# Mutations in a minibinder against a Phyllobacteriaceae N-acetyltransferase

The target is an N-acetyltransferase from Phyllobacteriaceae.

Target sequence: MKLRPATAEDARLLFDWRNEPLTRAMSVSTEPVTWEAHLQWLSARLARPEPGLYICEDNGSARGMVRIDDDQISYSIDLNFRGKGAATRMLMLARHHFGPKRARIKRSNEASAKAAMKAGHTVEYIKD

Starting 63-residue minibinder: QRTPEQRERSDEIFDELWDAAEERKDGEITEEQLQEIVEALLAGENFSEATLQFFREFVRAFQ

Folding the sequences together gives this model.
């Protein structure tokens, strides 16, 4: 399992993960995004000196993403790879590479909060 | 800073420690065997103290 920098070639993958209904329901923002808005966001993100956007790969398969904003971490896991400690494993790898971060998580998302705490990140609960 | 080769090696050790921790959790190896695996994996490497501390804390996360 490794974290690699995202590129423009990951645009479809990141879009599909962002707009997956269960992922949206558990995210800070629940609204779907258009393809055009996603491309504009991704282009702006990748143009930063430190984009802080990573793809989690395992055995040649993309499993999720990690986004670092200063002391904050955001993440998602591909639906097909959820469970069996996948989020905890990815978040521990992120802690190894970037140090402990703050994760802003909805109170209803207990699985995400447990994964982040078990990986050694701090959880900041937000309203649903 | 870390070279690509050093990063790749540290990721390989992370994977081996993850597999060993799962075996320990499943009862396939003992705590003593797990510690032997951890020490063997770390002994051949030139890691910083922060990296060594991370790997030692890693194992405790699954106990």
């Amino acid at each position: 399992m490794k974290l690699r920098p995202a590129t423009a070639e990951d645009a479809r993958l990141l879009f599909d993960w962002r707009n997956e209904p269960l992922t949206r329901a558990m995210s800070v923002s629940t609204e779907p995004v258009t393809w055009e808005a996603h491309l504009q966001w991704l282009s702006a993100r990748l143009a930063r000196p430190e984009p802080g956007l990573y793809i989690c790969e395992d055995n040649g398969s993309a499993r999720g993403m990690v986004r670092i904003d200063d002391d904050q971490i955001s993440y998602s896991i591909d639906l097909n790879f959820r469970g069996k400690g996948a989020a905890t494993r990815m978040l521990m790898l992120a802690r190894h590479h970037f140090g402990p971060k703050r994760a802003r998580i909805k109170r209803s998302n207990e699985a995400s909060a447990k994964a982040a705490m078990k990986a050694g990140h701090t959880v900041e609960y937000i309203k649903d | 800073q870390r070279t690509p080769e050093q990063r790749e090696r540290s990721d390989e050790i992370f994977d081996e420690l993850w597999d060993a921790a799962e075996e320990r959790k499943d009862g396939e190896i003992t705590e003593e065997q797990l510690q032997e695996i951890v020490e063997a994996l770390l002994a051949g490497e030139n890691f910083s103290e922060a990296t060594l501390q991370f790997f030692r804390e890693f194992v405790r996360a699954f106990q």

The site is mainly a helical surface, where the target's hydrophobic M92 and L93 lie among R89, R95, H96 and H97, with its N-terminus nearby. Binder helix 1 meets it through R7, S10, D11, F14, D15 and W18, and helix 3 through F54, E57 and F58. All structures and binding effects described here are computed, not measured. Each step starts from the best design so far and is compared with it.

## Step 1: L17V+D26A+Q63L

Taken together, L17V+D26A+Q63L are predicted to favor binding and are carried forward. Binder positions 17 and 26 lie in helix 1 and position 63 at the C-terminus. None keeps a steady contact with the target before or after, so contacts do not explain the gain.

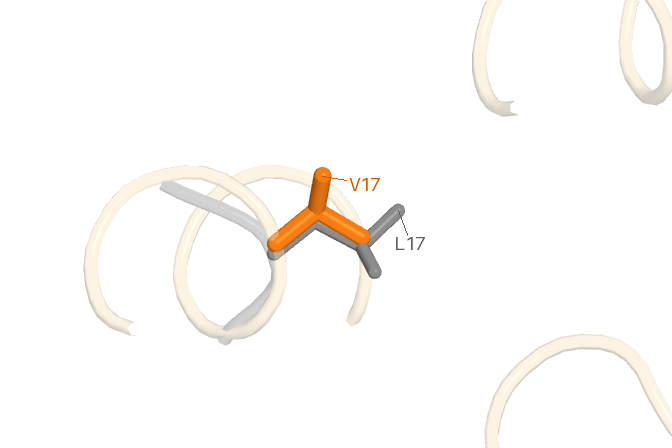
L17V, with no target residue near enough to draw; close-ups show old side chains in gray, new ones in orange and target residues in blue. These views use one predicted model apiece and draw its polar contacts as dashes; the description keeps to bonds found in a majority of the models.

## Step 2: D11Y

In the D11Y variant, predicted recognition of the target is far poorer. Binder D11 hydrogen-bonds to target H97, and with tyrosine there the binder cannot be placed reliably. Losing a compact polar partner for the histidine may be responsible. D11 stays.

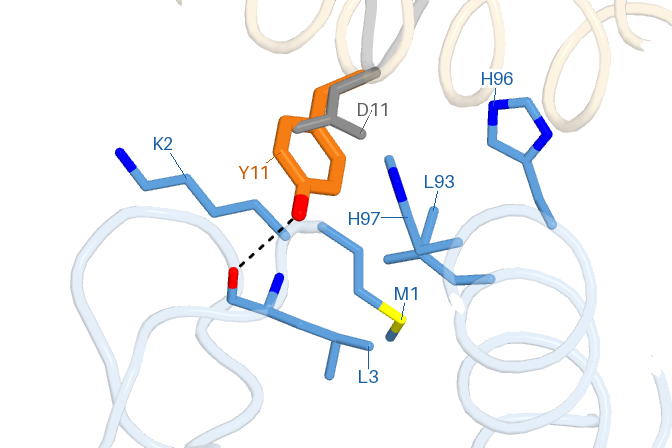
D11Y beside target K2, L93 and H97.

## Step 3: D11Y+F58M

The computed binding call for D11Y+F58M is essentially no change, and the pair is not adopted. Binder Y11 trades the H97 hydrogen bond for packing against target K2, L93 and H97 and a hydrogen bond to the target's L3 backbone. In helix 3, M58 only grazes target M92, on which F58 rested. Binder E8 gains a salt bridge to target K2, and binder T51 replaces F55 against target H96.

Comparison with step 2 suggests that F58M offsets the cost of the tyrosine, which evidently can fit here.

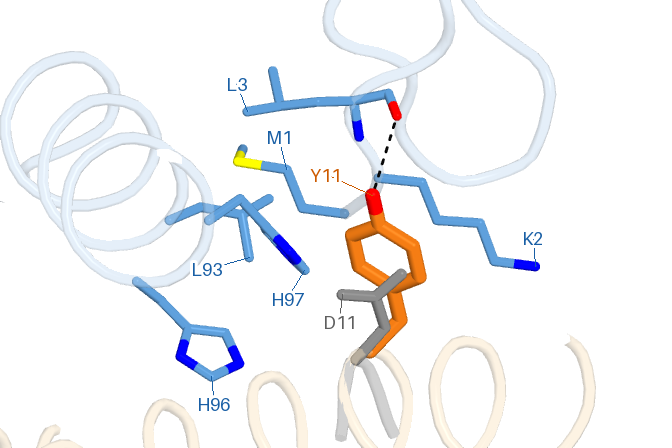
D11Y with target K2, L3, L93 and H97.

## Step 4: S10P

Taken on its own, S10P is predicted to disfavor binding strongly and is dropped. Binder S10 hydrogen-bonds to target H96. Proline has no hydroxyl and tends to distort helices, and either could explain why no dependable complex emerges.

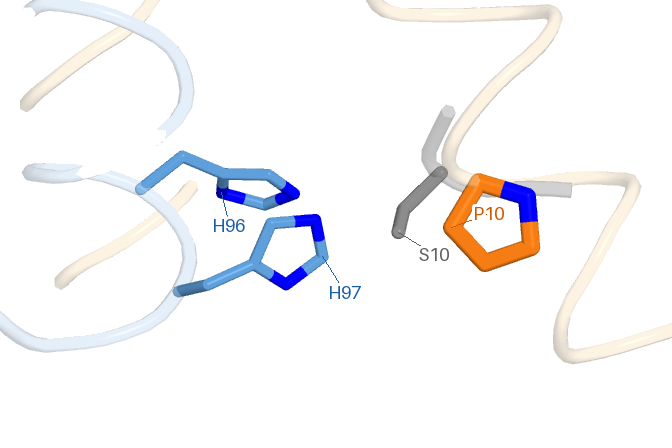
S10P overlaid on the earlier pose, near target H96 and H97.

## Step 5: F14M

With F14M, modelled recognition is much poorer, so F14 remains. Its ring lies against target R89, M92 and L93, whereas the variant's placement is uncertain. Methionine is also hydrophobic, which suggests that this patch needs the breadth and rigidity of the ring.

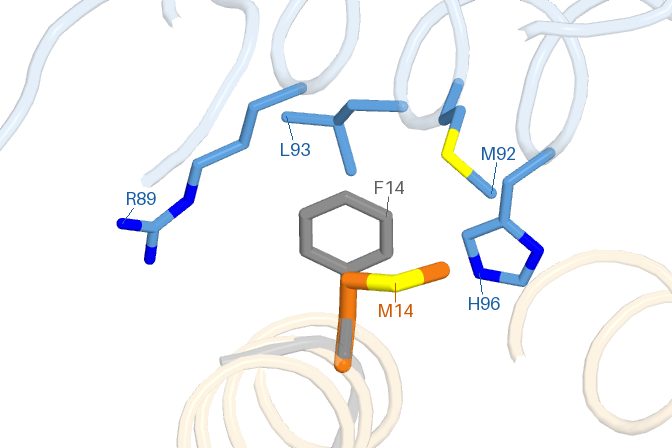
F14M superimposed on the earlier pose, facing target R89, M92 and L93.

## Step 6: D11W+F54S

The binding prediction for D11W+F54S is a large loss, and both are discarded. The binder gives up the aspartate that bonds to target H97 and the helix 3 ring that covers target M92 and H96, a surface serine is probably too small to span. No clear binding mode results, and either mutation could be responsible.

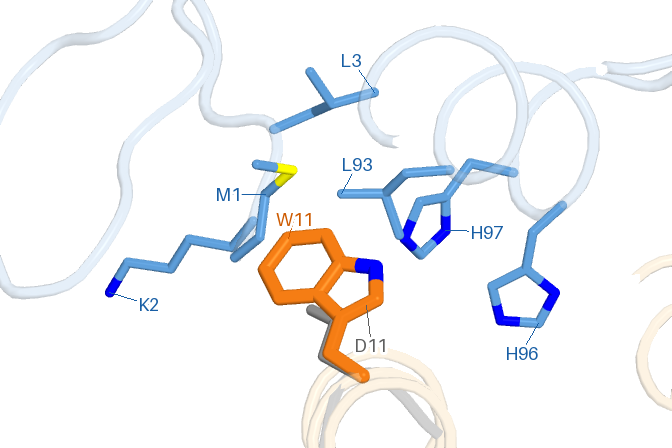
D11W on the earlier pose, near target K2, L93 and H97.

## Step 7: W18L+F58M

As a pair, W18L+F58M are expected to weaken binding greatly and are not kept. Beforehand, binder W18 rests on target R89 and binder F58 on target M92; afterward, the complex is poorly defined. Leucine lacks tryptophan's flat face for packing along an arginine, a plausible cost that this pair does not isolate.

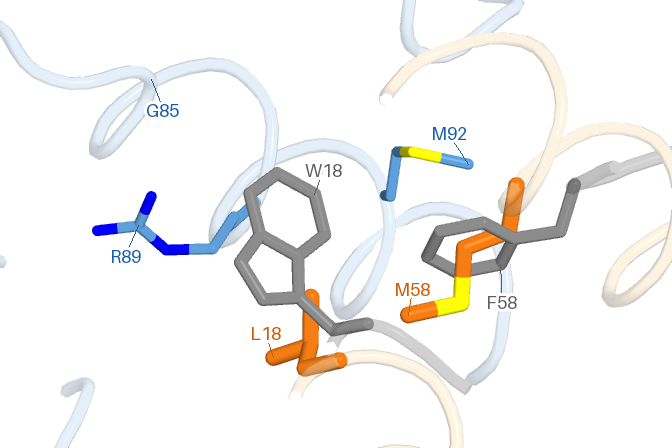
W18L+F58M with target G85, R89 and M92.

## Step 8: S10Y

In the S10Y variant, computed recognition is far poorer, and S10 is retained. Tyrosine keeps a hydroxyl but holds it much farther from the helix, probably too far to reproduce serine's bond to target H96. The variant has no reliable placement to confirm this.

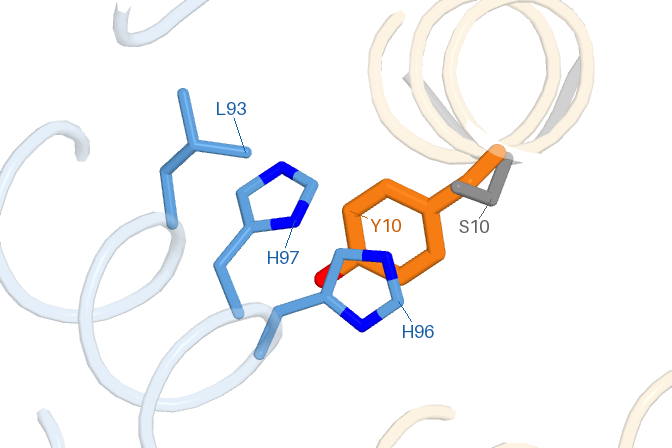
S10Y overlaid on the earlier pose, beside target L93, H96 and H97.

## Step 9: R7Q+Q33E

The predicted binding call for R7Q+Q33E is a gain, and both are carried forward. Binder R7 packs against target H97; Q7 keeps that packing and adds a hydrogen bond. A neutral amide, able to donate or accept, plausibly suits histidine better. Binder position 33, in helix 2, makes no lasting target contact either way, though a contribution cannot be excluded.

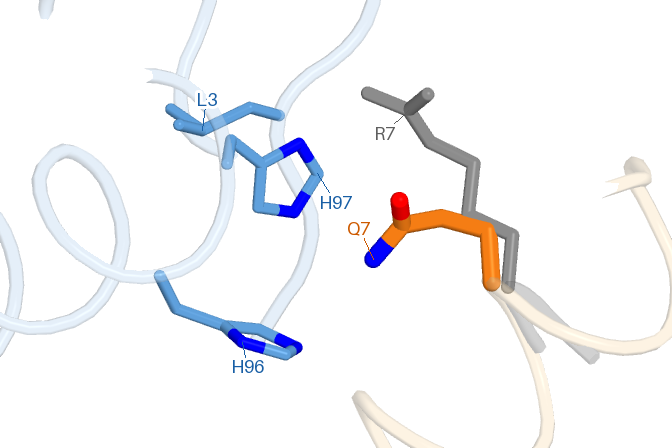
R7Q with target L3, H96 and H97.

## Step 10: R2P+I13V

Taken together, R2P+I13V are predicted to disfavor binding strongly and are rejected. R2, in the binder's N-terminal loop, hydrogen-bonds to the backbone of target H96. Proline has no donor and makes no steady contact, and binder F55 also loses its packing on H96. Weaker engagement of this histidine may explain the loss, although I13V, out of contact in helix 1, could act indirectly.

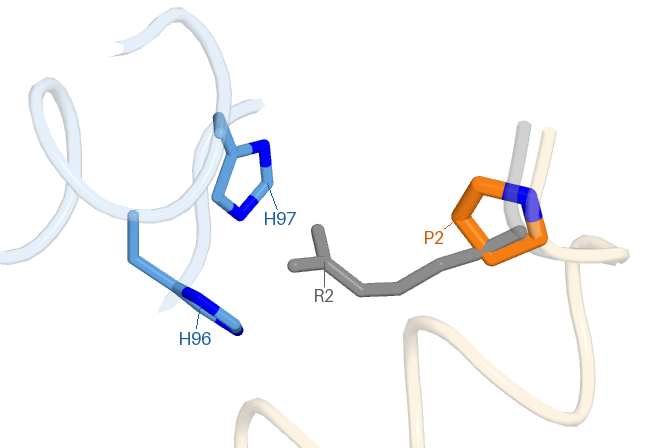
R2P near target H96 and H97.

## Step 11: R2P+S10A+T30S

In the R2P+S10A+T30S variant, modelled recognition is far poorer, and none is kept. Binder R2 and S10 both hydrogen-bond to target H96, which neither new side chain can do, while binder loop residue T30 has no steady target contact. The complex becomes uncertain, possibly because both bonds go at once.

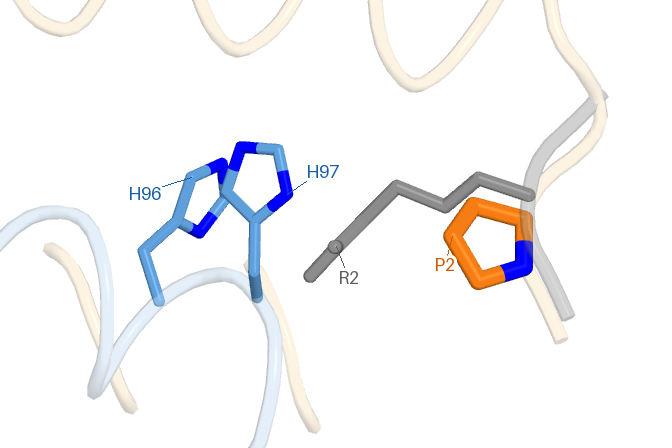
R2P superimposed on the earlier pose, beside target H96 and H97.

## Step 12: Q7L+D15Y

The computed binding call for Q7L+D15Y is a large loss, so Q7 and D15 stay. Leucine cannot make Q7's hydrogen bond to target H97. Binder D15 bonds to the target's M1 backbone and forms a salt bridge with target R89, for which tyrosine lacks the charge. Either change might account for the lack of a well-defined complex.

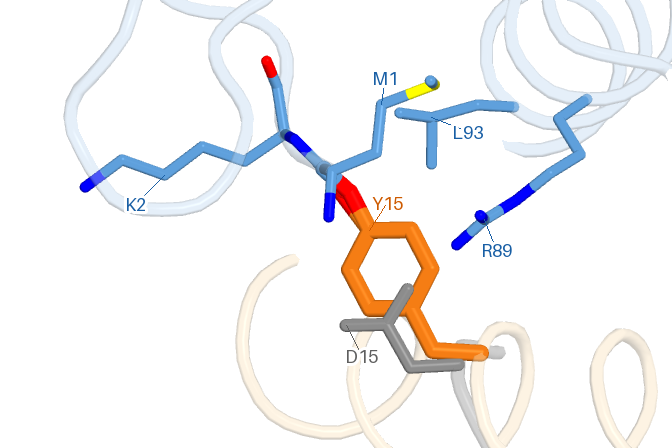
D15Y with target M1, K2, R89 and L93.

## Step 13: E5S+D11E+W18L

In combination, E5S+D11E+W18L are expected to impair binding severely and are set aside. In binder helix 1, E5 has no steady target contact, D11 bonds to target H97, and W18 spans target T88, R89 and M92. The longer acid may misalign the bond and leucine may cover too little, but the variant cannot be positioned with confidence.

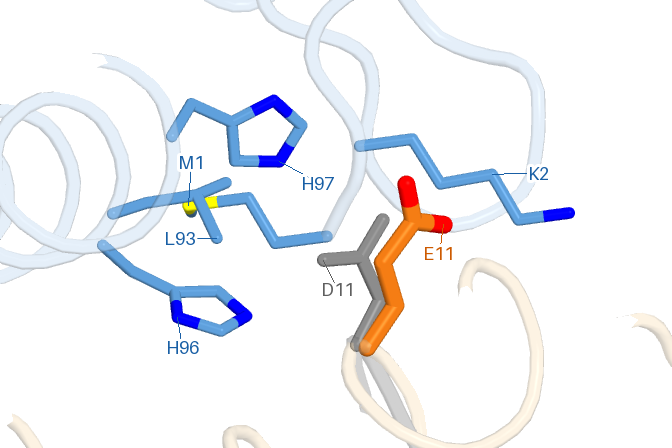
D11E on the earlier pose, near target K2, L93 and H97.

## Step 14: S10Q+F14M+F54Y

With S10Q+F14M+F54Y, predicted recognition is much poorer, and the set is dropped. It lengthens the binder's hydrogen-bond partner for target H96, removes the F14 ring, and adds a hydroxyl to the ring lying on target R95 and H96. No reliable complex emerges. Since F14M is costly alone, little can be concluded about the other two.

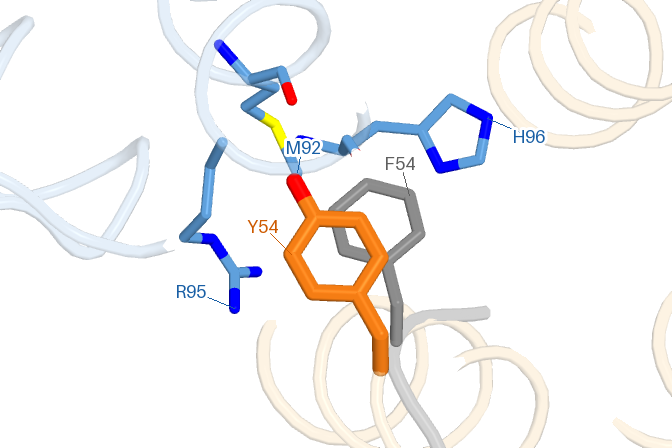
F54Y overlaid on the earlier pose, with target M92, R95 and H96.

## Step 15: R2P+S10A+D11Y

The binding prediction for R2P+S10A+D11Y is a large loss, and none is adopted. The binder loses two side chains that bond to target H96 and one that bonds to target H97. Its placement becomes unclear, consistent with these polar contacts jointly positioning helix 1.

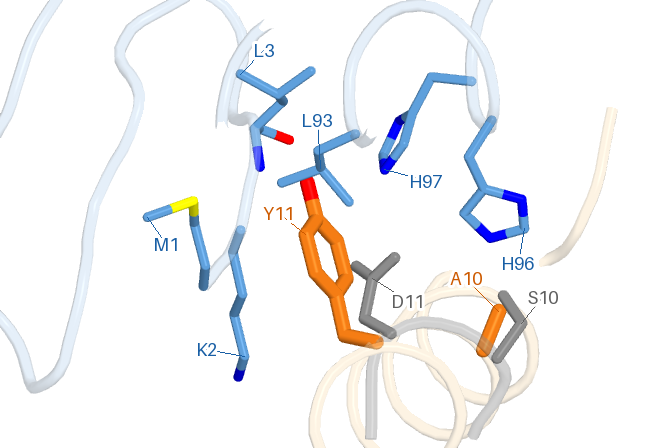
S10A+D11Y on the earlier pose, near target L93, H96 and H97.

## Step 16: S10T+F14M

Taken together, S10T+F14M are predicted to disfavor binding heavily and are discarded. Threonine retains a hydroxyl that might reach target H96, but the ring over target R89, M92 and L93 is again missing and the complex is ill defined. F14M could suffice for this loss, leaving threonine's effect unresolved.

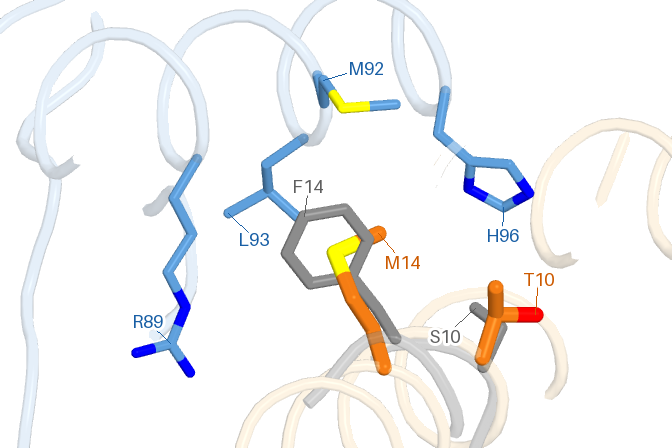
S10T+F14M with target R89, M92, L93 and H96.

## Step 17: F58M

In the F58M variant, predicted recognition is far better, and the mutation is carried forward. Both side chains pack from binder helix 3 against target M92, so the contacts alone do not explain the size of the gain. Flexible methionine may settle against M92 more comfortably than a rigid ring.

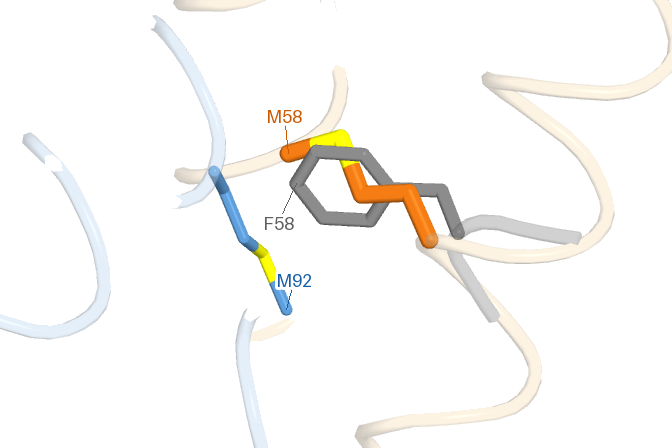
F58M beside target M92.

## Step 18: D15E

The computed binding call for D15E is a loss, and D15 stays. Binder E15 preserves the hydrogen bond to the target's M1 backbone and the salt bridge with target R89, and even adds packing on M1. No lost contact explains the result; the longer, more flexible side chain may be costlier to hold in place.

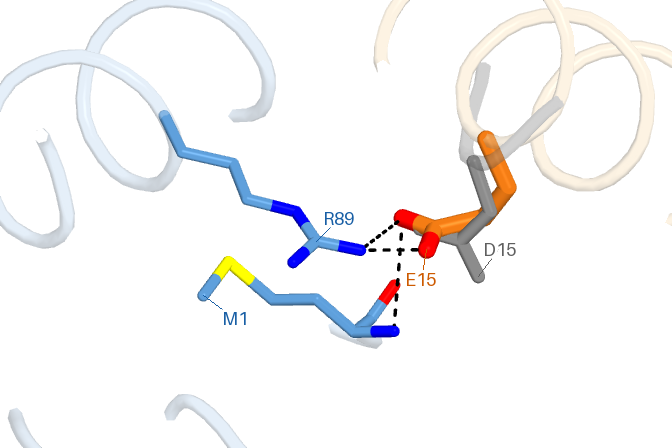
D15E with target M1 and R89.

## The final design and what the target favors

The best design overall comes from step 17. It carries R7Q+L17V+D26A+Q33E+F58M+Q63L, has a confidently modelled interface, and is predicted to bind far better than the start.

Final sequence: QRTPEQQERSDEIFDEVWDAAEERKAGEITEEELQEIVEALLAGENFSEATLQFFREMVRAFL

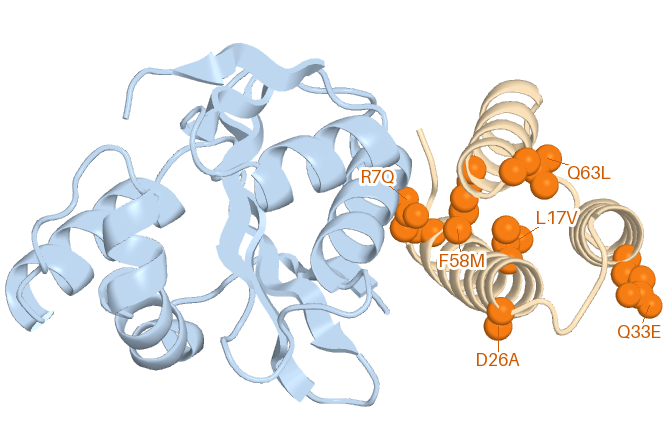
The final complex, with the target in pale blue, the binder in pale orange and side chains that differ from the start as orange spheres.

The predictions favor a hydrophobic center around target M92. Binder F14 covers target R89, M92 and L93, and binder W18 extends that cover to target T88. Helix 3 places M58 and F62 on target M92, and F54 and F55 on target H96. Shape matters by position: phenylalanine is strongly preferred to methionine at 14, and the reverse holds at 58. Keeping W18 and F54 also looks prudent, though that evidence comes only from combined mutations.

Around this center, the predictions favor closely matched polar partners: binder R2 and a small serine at 10 for target H96, and glutamine at 7 and aspartate at 11 for target H97. Acids meet the target's arginines, with binder E57 facing R95 and aspartate preferred to glutamate at binder position 15, facing R89. The changes to avoid are proline or tyrosine at 10, tyrosine at 11 without a compensating mutation, loss of the ring at 14, and combinations that strip hydrogen bonds from the target's two histidines.